User: Which surface does this minibinder cover on its target, the glycan binding protein Y3-like domain-containing protein from Monilinia vaccinii-corymbosi?

Target: MKLFNLSIFTVLSLTSSTAHADCFTTGYVGVPSLAYNQIEKICGEDLAGNLAINLSKGKCLPLQSFHYDFTIYNLKKGQNSLSVGDCVAYMKKQIACSRGGDTSYSNIGWRFVADPNAGDCLH

Starting binder: MSVKLTPEEREEARRLIRRMREESGPRAARRVVAYFRWRFQEPDHDPDDPGSIYSLASRLDDIASRLNGEPVDEAEFAALLDQLEAAVNA

This is the structural model for those sequences.
């Protein structure tokens, strides 16, 4: 019973996600539900995949009265690959911040930004 | 030291820098700086060249991205914009 319980706790610990996001304290107040509906598509089509050392990649999601700017940054000292699942999970933590968030996760070597802004996409 | 831009790229870069100056501070300029950084990045950039378009844009992005009451050096941001503009025009 003790060894079985310890194994269960170990597995659960390995599946726990990082809990925090570094939220912006100023800026436009977004609508997380609108971004949640689109983030799997954006990650799958635009953001996930391989990125060389020191590079970043972005996508603007236009919404009716505002937009979200999403950016990922490779923090590794070499090429890094981002799965769609990780892209969705970590970006959702930023989207959950009412004014967006910008968080570096050194354990996976990625920085994620979700930034709601007034007006239209720049591109 | 600097990447040679096409005339069209140089005009785009100038327009974005003008947009960064028009915002009401570094945090307000953040989305323009972030776009500029990945739009004009190069896979083989020299990370040790502090005067390159890539390095200057990266430093601007670091200032614009400071969170949660960290001091933002507006004079440093403005000086970096001047250096970035000079690099774009070179």
């Amino acid at each position: 019973m003790k060894l079985f319980n310890l194994s269960i706790f170990t597995v659960l610990s390995l599946t726990s996600s990082t809990a925090h996001a570094d939220c912006f304290t100023t800026g436009y107040v977004g609508v997380p539900s609108l971004a949640y509906n689109q983030i799997e598509k954006i990650c799958g089509e635009d953001l996930a995949g391989n990125l060389a050392i020191n590079l970043s990649k972005g996508k603007c999601l236009p919404l009716q009265s505002f937009h979200y700017d999403f950016t990922i940054y490779n923090l590794k000292k070499g090429q890094n690959s981002l799965s769609v699942g990780d892209c969705v999970a970590y970006m959702k933590k930023q989207i959950a911040c009412s004014r967006g968030g910008d968080t570096s996760y050194s354990n996976i070597g990625w920085r994620f930004v979700a930034d709601p802004n007034a007006g239209d996409c720049l591109h | 030291m600097s990447v040679k831009l096409t005339p069209e790229e140089r005009e785009e870069a100038r327009r974005l820098i003008r947009r960064m100056r028009e915002e009401s501070g570094p945090r307000a300029a953040r989305r323009v700086v972030a776009y500029f950084r990945w739009r004009f990045q190069e896979p083989d950039h020299d990370p040790d060249d502090p005067g390159s378009i890539y390095s200057l844009a990266s430093r601007l992005d670091d200032i614009a991205s400071r969170l949660n009451g960290e001091p933002v050096d507006e004079a440093e941001f403005a000086a970096l914009l001047d250096q970035l503009e000079a690099a774009v025009n070179a």

Expert: It covers a face of strands and their neighboring loops, a mix of aromatic, polar and charged residues, using mainly its second and third helices and nearby loops. The structures are modeled rather than measured, so read every effect on binding as a prediction.

User: The first trial is A64S. Binder A64, in helix 3, has no steady contact with the target. What happens?

Expert: Computed binding goes up, and this design becomes the current lead. S64 has no steady target contact either, and binder P43 stops resting against target L55. The contacts do not explain the gain.

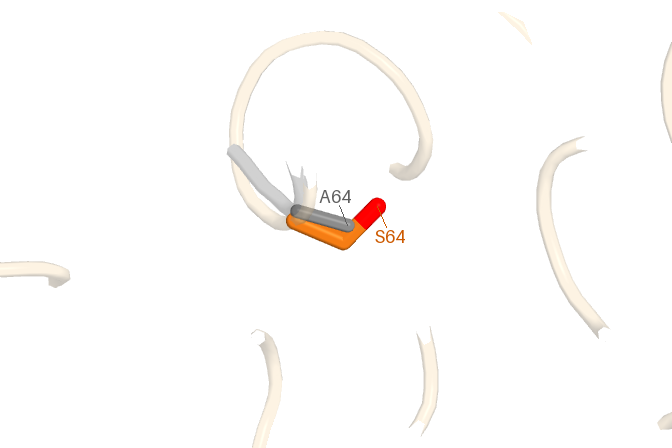
A64S, with no target residue near enough to draw; close-ups show the old side chain in gray, the new one in orange and target residues in blue. Dashes in these pictures mark polar contacts in a single prediction; the discussion ignores those that don't recur across predictions.

User: What about R30Q? Binder R30, in helix 2, lies against target F24 and forms a salt bridge with target D115.

Expert: The variant is inferior to the current lead by the score and is dropped. Q30 finds no lasting partner, and binder Q41 and H45 lose a hydrogen bond to target S56 and packing with target N54, respectively. Shorter and neutral, glutamine probably gives up the charge pair without offering good packing in return.

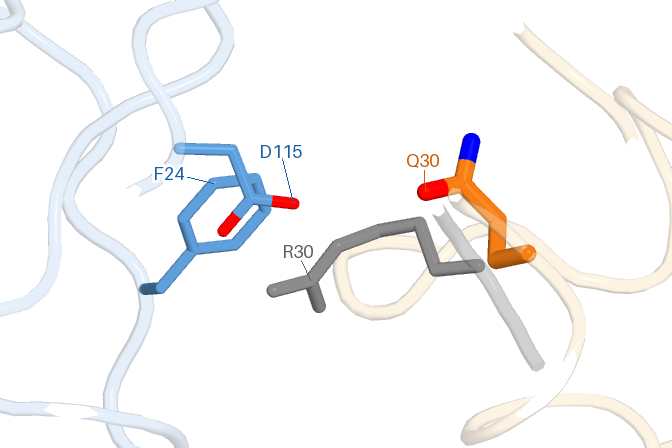
R30Q beside target F24 and D115.

User: Next is Q41R+E42R, in the loop after helix 2. Binder Q41 touches target L55 and hydrogen bonds to the backbone and side chain of target S56, while binder E42 only grazes L55.

Expert: This design is far less likely to bind, by the model, so the current lead stays. It cannot be placed reliably on the target. Losing the glutamine's hydrogen bonds or adding positive charge could be responsible, but this trial does not separate the changes.

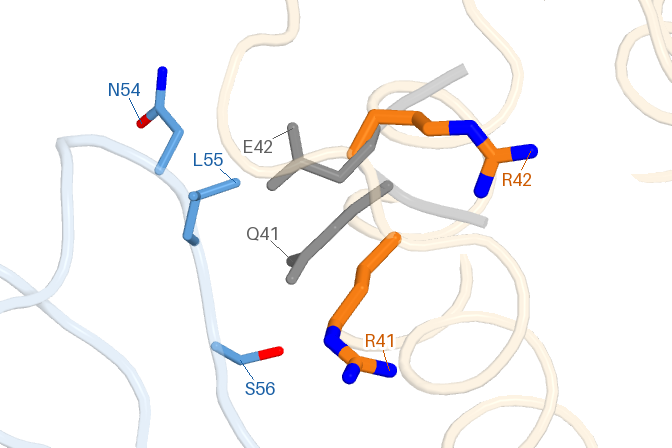
Q41R+E42R with target N54, L55 and S56.

User: How does W38T fare? Binder W38, in helix 2, lies across target strand residues S56, K57 and G58.

Expert: Computed binding goes down sharply, and W38 is kept. T38 hydrogen bonds to target S56 and touches K57, but no longer reaches G58. Glycine has no side chain, leaving flat backbone that a broad ring can cover, and the new hydrogen bond apparently cannot make up for that cover.

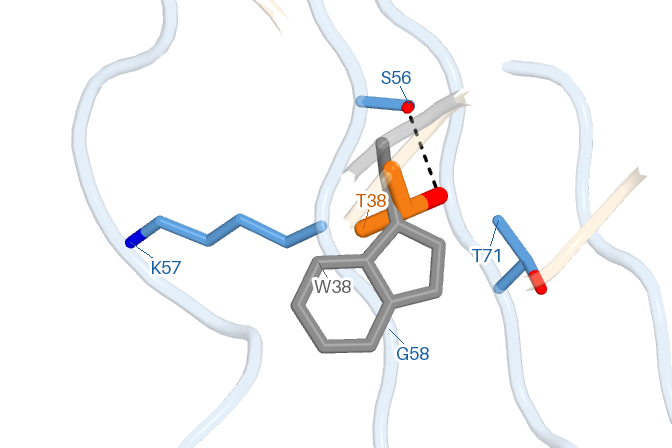
W38T with target S56, K57, G58 and T71.

User: And Q41N? It shortens the binder side chain that touches target L55 and hydrogen bonds to S56.

Expert: By the score it is far inferior, so Q41 remains. N41 still touches target L55, but the hydrogen bonds to S56 are gone. Asparagine carries the same amide on a chain one carbon shorter, which suggests that reach is essential here.

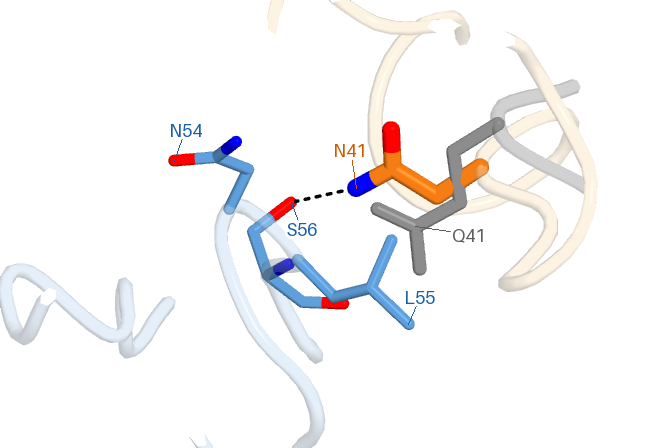
Q41N near target N54, L55 and S56.

User: W38F puts a different aromatic ring where binder W38 meets target S56, K57 and G58. What is the result?

Expert: The model makes it far less likely to bind, and the current lead is unchanged. F38 touches the same target residues, and binder P43 regains target L55, so the list of contacts does not account for the drop. Tryptophan's larger ring may cover the strand more fully.

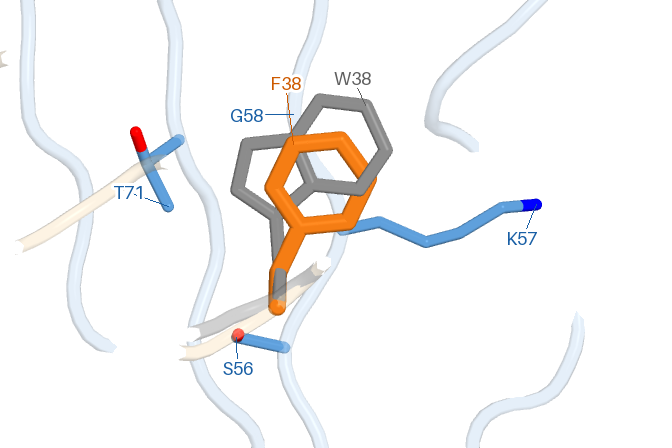
W38F alongside target S56, K57, G58 and T71.

User: R31F+Y35N alters helix 2. Binder R31 hydrogen bonds to target H67 and rests against H67, N117 and L122, while binder Y35 also touches L122.

Expert: Computed binding goes down a long way, and neither change is kept. No dependable arrangement of the complex emerges. Phenylalanine cannot make the arginine's hydrogen bond, and asparagine offers less packing surface than tyrosine; either or both could matter.

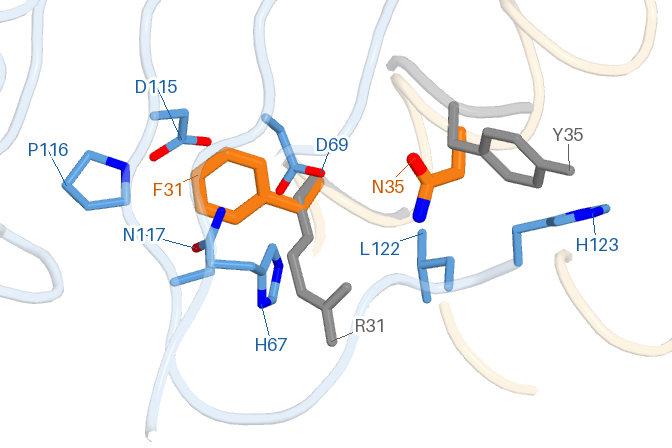
R31F+Y35N laid onto the earlier design's pose, with target H67, D69, D115, P116, N117, L122 and H123.

User: What of R37I+Q41H? Binder R37, in helix 2, leans on target Y73 but sits near the like charge of target R111. Binder Q41 engages target L55 and S56.

Expert: The pair is far inferior by the score and is discarded. The binder's position becomes uncertain, leaving no new contacts to interpret. Any relief from charge repulsion seems outweighed, perhaps by lost packing or hydrogen bonds, though neither change can be blamed individually.

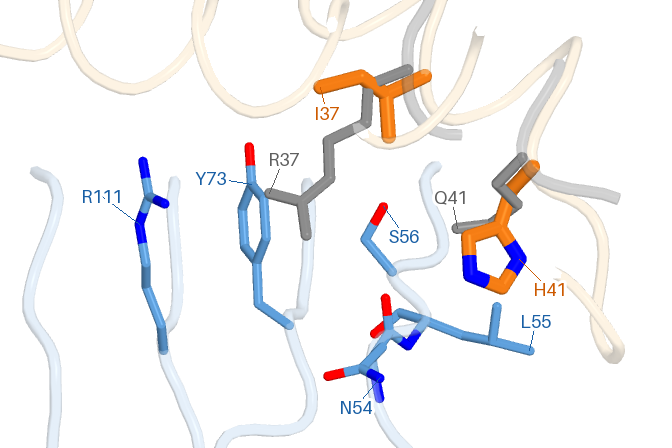
R37I+Q41H superimposed on the earlier design's pose, with target N54, L55, S56, Y73 and R111.

User: The next trial is R30W, replacing the binder arginine that touches target F24 and pairs with D115.

Expert: Binding is far less likely, by the model, and the current lead stands. The variant has no trustworthy placement. Tryptophan removes the charge, and its rigid bulk may not fit beside target F24, even though aromatic rings often pack well together.

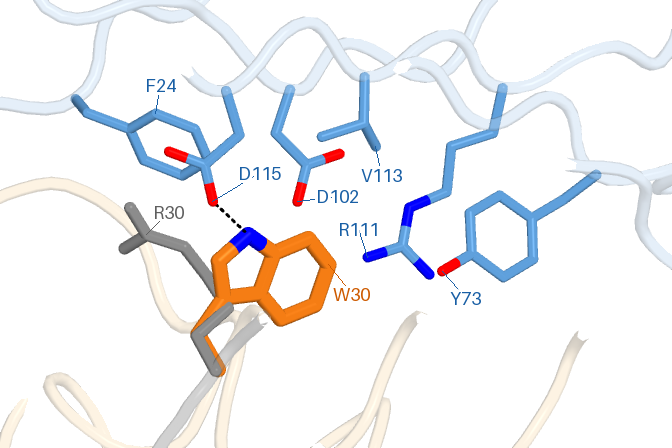
R30W among target F24, Y73, D102, R111, V113 and D115.

User: What does W38R do, in place of the binder ring over target S56, K57 and G58?

Expert: Computed binding goes down, so tryptophan stays. R38 reaches the same target residues, while binder P43 gains contact with target L55 and binder D61 loses its packing against target Y73. Arginine's flat end may partly imitate a ring, but like threonine and phenylalanine, it probably lacks the breadth this patch favors.

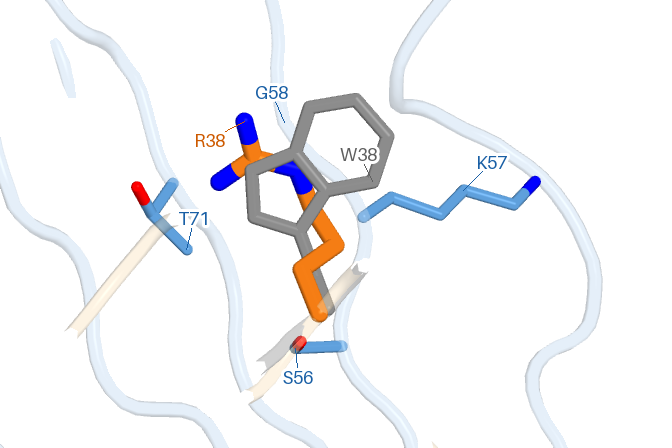
W38R with target S56, K57, G58 and T71.

User: Now R30M+R31K. Binder R30 contacts target F24 and D115, and binder R31 contacts target H67, N117 and L122.

Expert: This design is superior by the score and becomes the current lead, with A64S carried along. M30 gives up the salt bridge and nestles against target F24 and V113, while K31 lies against target D69 and N117. Binder R27 now touches target F24 and hydrogen bonds to the backbone of target T26 and R99, though binder H45 leaves target N54. Flexible, nonpolar methionine plausibly suits the hydrophobic patch, but this trial alone cannot divide the credit.

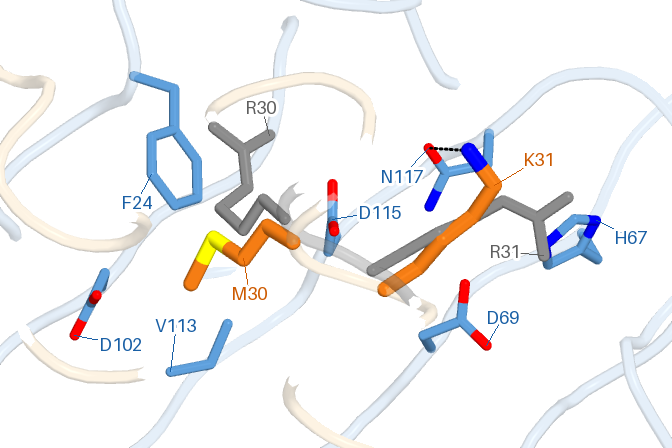
R30M+R31K with target F24, H67, D69, D102, V113, D115 and N117.

User: M30R restores the arginine while keeping binder K31. Binder M30 currently touches target F24 and V113. How does it compare?

Expert: It is less likely to bind, by the model, so M30 is retained. R30 touches target F24 and recovers the D115 salt bridge, but binder R27 loses its own bridge to D115 and its hydrogen bond to the target R99 backbone. This isolates a benefit of methionine when K31 is present. The arginines may compete for one aspartate, whereas methionine packs and leaves it to R27.

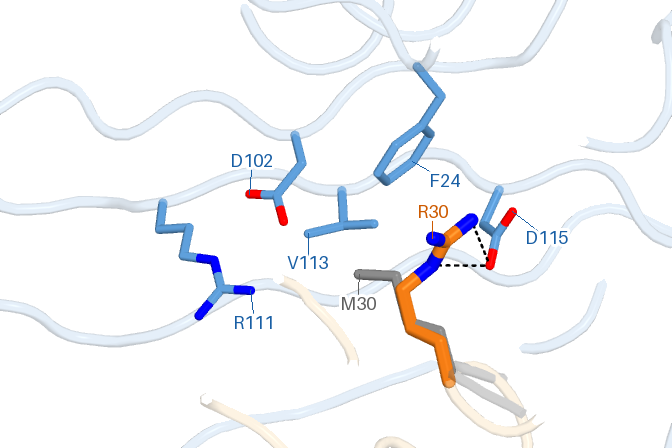
M30R near target F24, D102, R111, V113 and D115.

User: What about E12I? Binder E12, in helix 1, makes no lasting contact with the target.

Expert: Computed binding goes down steeply, and E12 stays. The complex is no longer predicted with confidence, and direct contacts offer no explanation. Swapping a charged, helix-friendly residue for a branched hydrophobic one might disturb the binder's own fold.

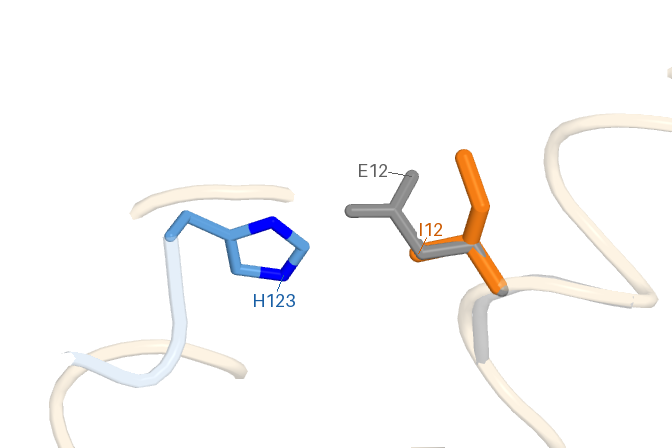
E12I laid onto the earlier design's pose, with target H123.

User: L67K sits in the loop after helix 3. In the current lead, binder L67 just brushes target T25.

Expert: The variant is more likely to bind, by the model, and takes over as the current lead. K67 lies along target D22, F24 and D102, forming a salt bridge with D102 and a hydrogen bond to its backbone. Binder H45 regains target N54, while binder D61 loses contact with target Y73 and binder S65 loses its hydrogen bond to target R111. Lysine probably suits this acidic edge because its carbon chain can pack while its tip pairs with aspartate.

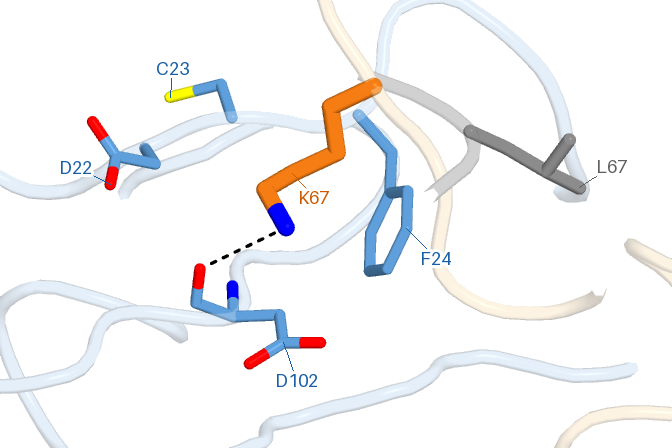
L67K with target D22, C23, F24 and D102.

User: And R27K? Binder R27, in helix 2, touches target F24 and T26, hydrogen bonds to the T26 and R99 backbones, and forms a salt bridge with D115.

Expert: The score rates it far inferior, so R27 is kept. K27 holds no steady target contact. Other contacts shift, with some gained, but binder M30 loses target V113, binder K31 loses target D69, and binder D61 loses its salt bridge to target R111. Charge alone seems insufficient: arginine's forked end can donate hydrogen bonds across a span that lysine cannot cover.

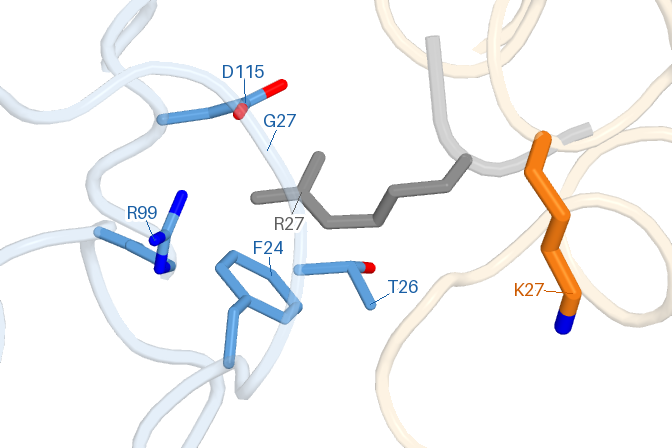
R27K beside target F24, T26, G27, R99 and D115.

User: What happens with E42D? Binder E42, in the loop, makes only glancing contact with target L55.

Expert: Computed binding is about the same, and the current lead keeps E42. D42 has no steady target contact. The change preserves the charge at a peripheral position, which is probably why it matters little.

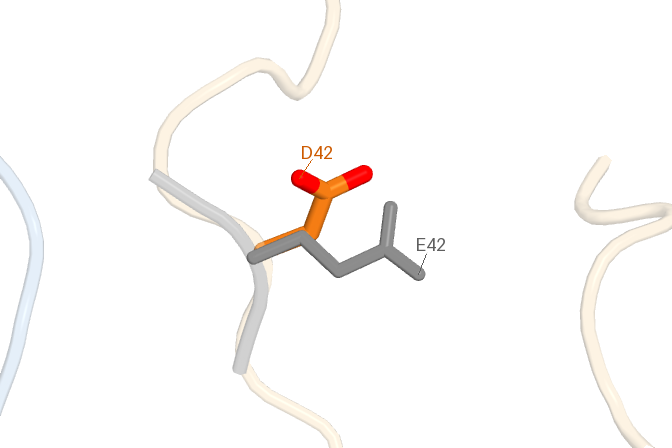
E42D, with no target residue close enough to be drawn.

User: Which design is best overall?

Expert: It is R30M+R31K+A64S+L67K, which is far superior to the starting binder by the score and has a confidently predicted interface.

Final binder: MSVKLTPEEREEARRLIRRMREESGPRAAMKVVAYFRWRFQEPDHDPDDPGSIYSLASRLDDISSRKNGEPVDEAEFAALLDQLEAAVNA

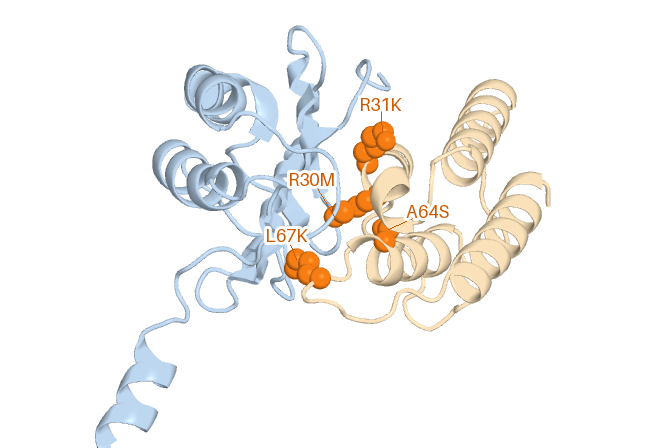
The whole final complex, with the target in pale blue, the binder in pale orange and side chains that differ from the start as orange spheres.

User: What does this target want from a binder?

Expert: The predictions favor tryptophan at binder position 38 to cover target S56, K57 and G58, and glutamine at 41 to reach S56 with hydrogen bonds. Around target F24, they favor arginine at binder position 27 for the loop backbones and D115, flexible nonpolar methionine at 30 for F24 and V113, and lysine at 67 for D102. Binder K31 contacts target D69 and N117, though its separate contribution is unknown, and binder S64 is favored for no evident reason.

They disfavor glutamine, tryptophan or a competing arginine at binder position 30, and isoleucine at 12 despite that position's lack of steady contact. They also argue against seemingly conservative changes at the main contacts: R27K, W38F and Q41N each keep the chemical class, yet each sharply lowers computed binding.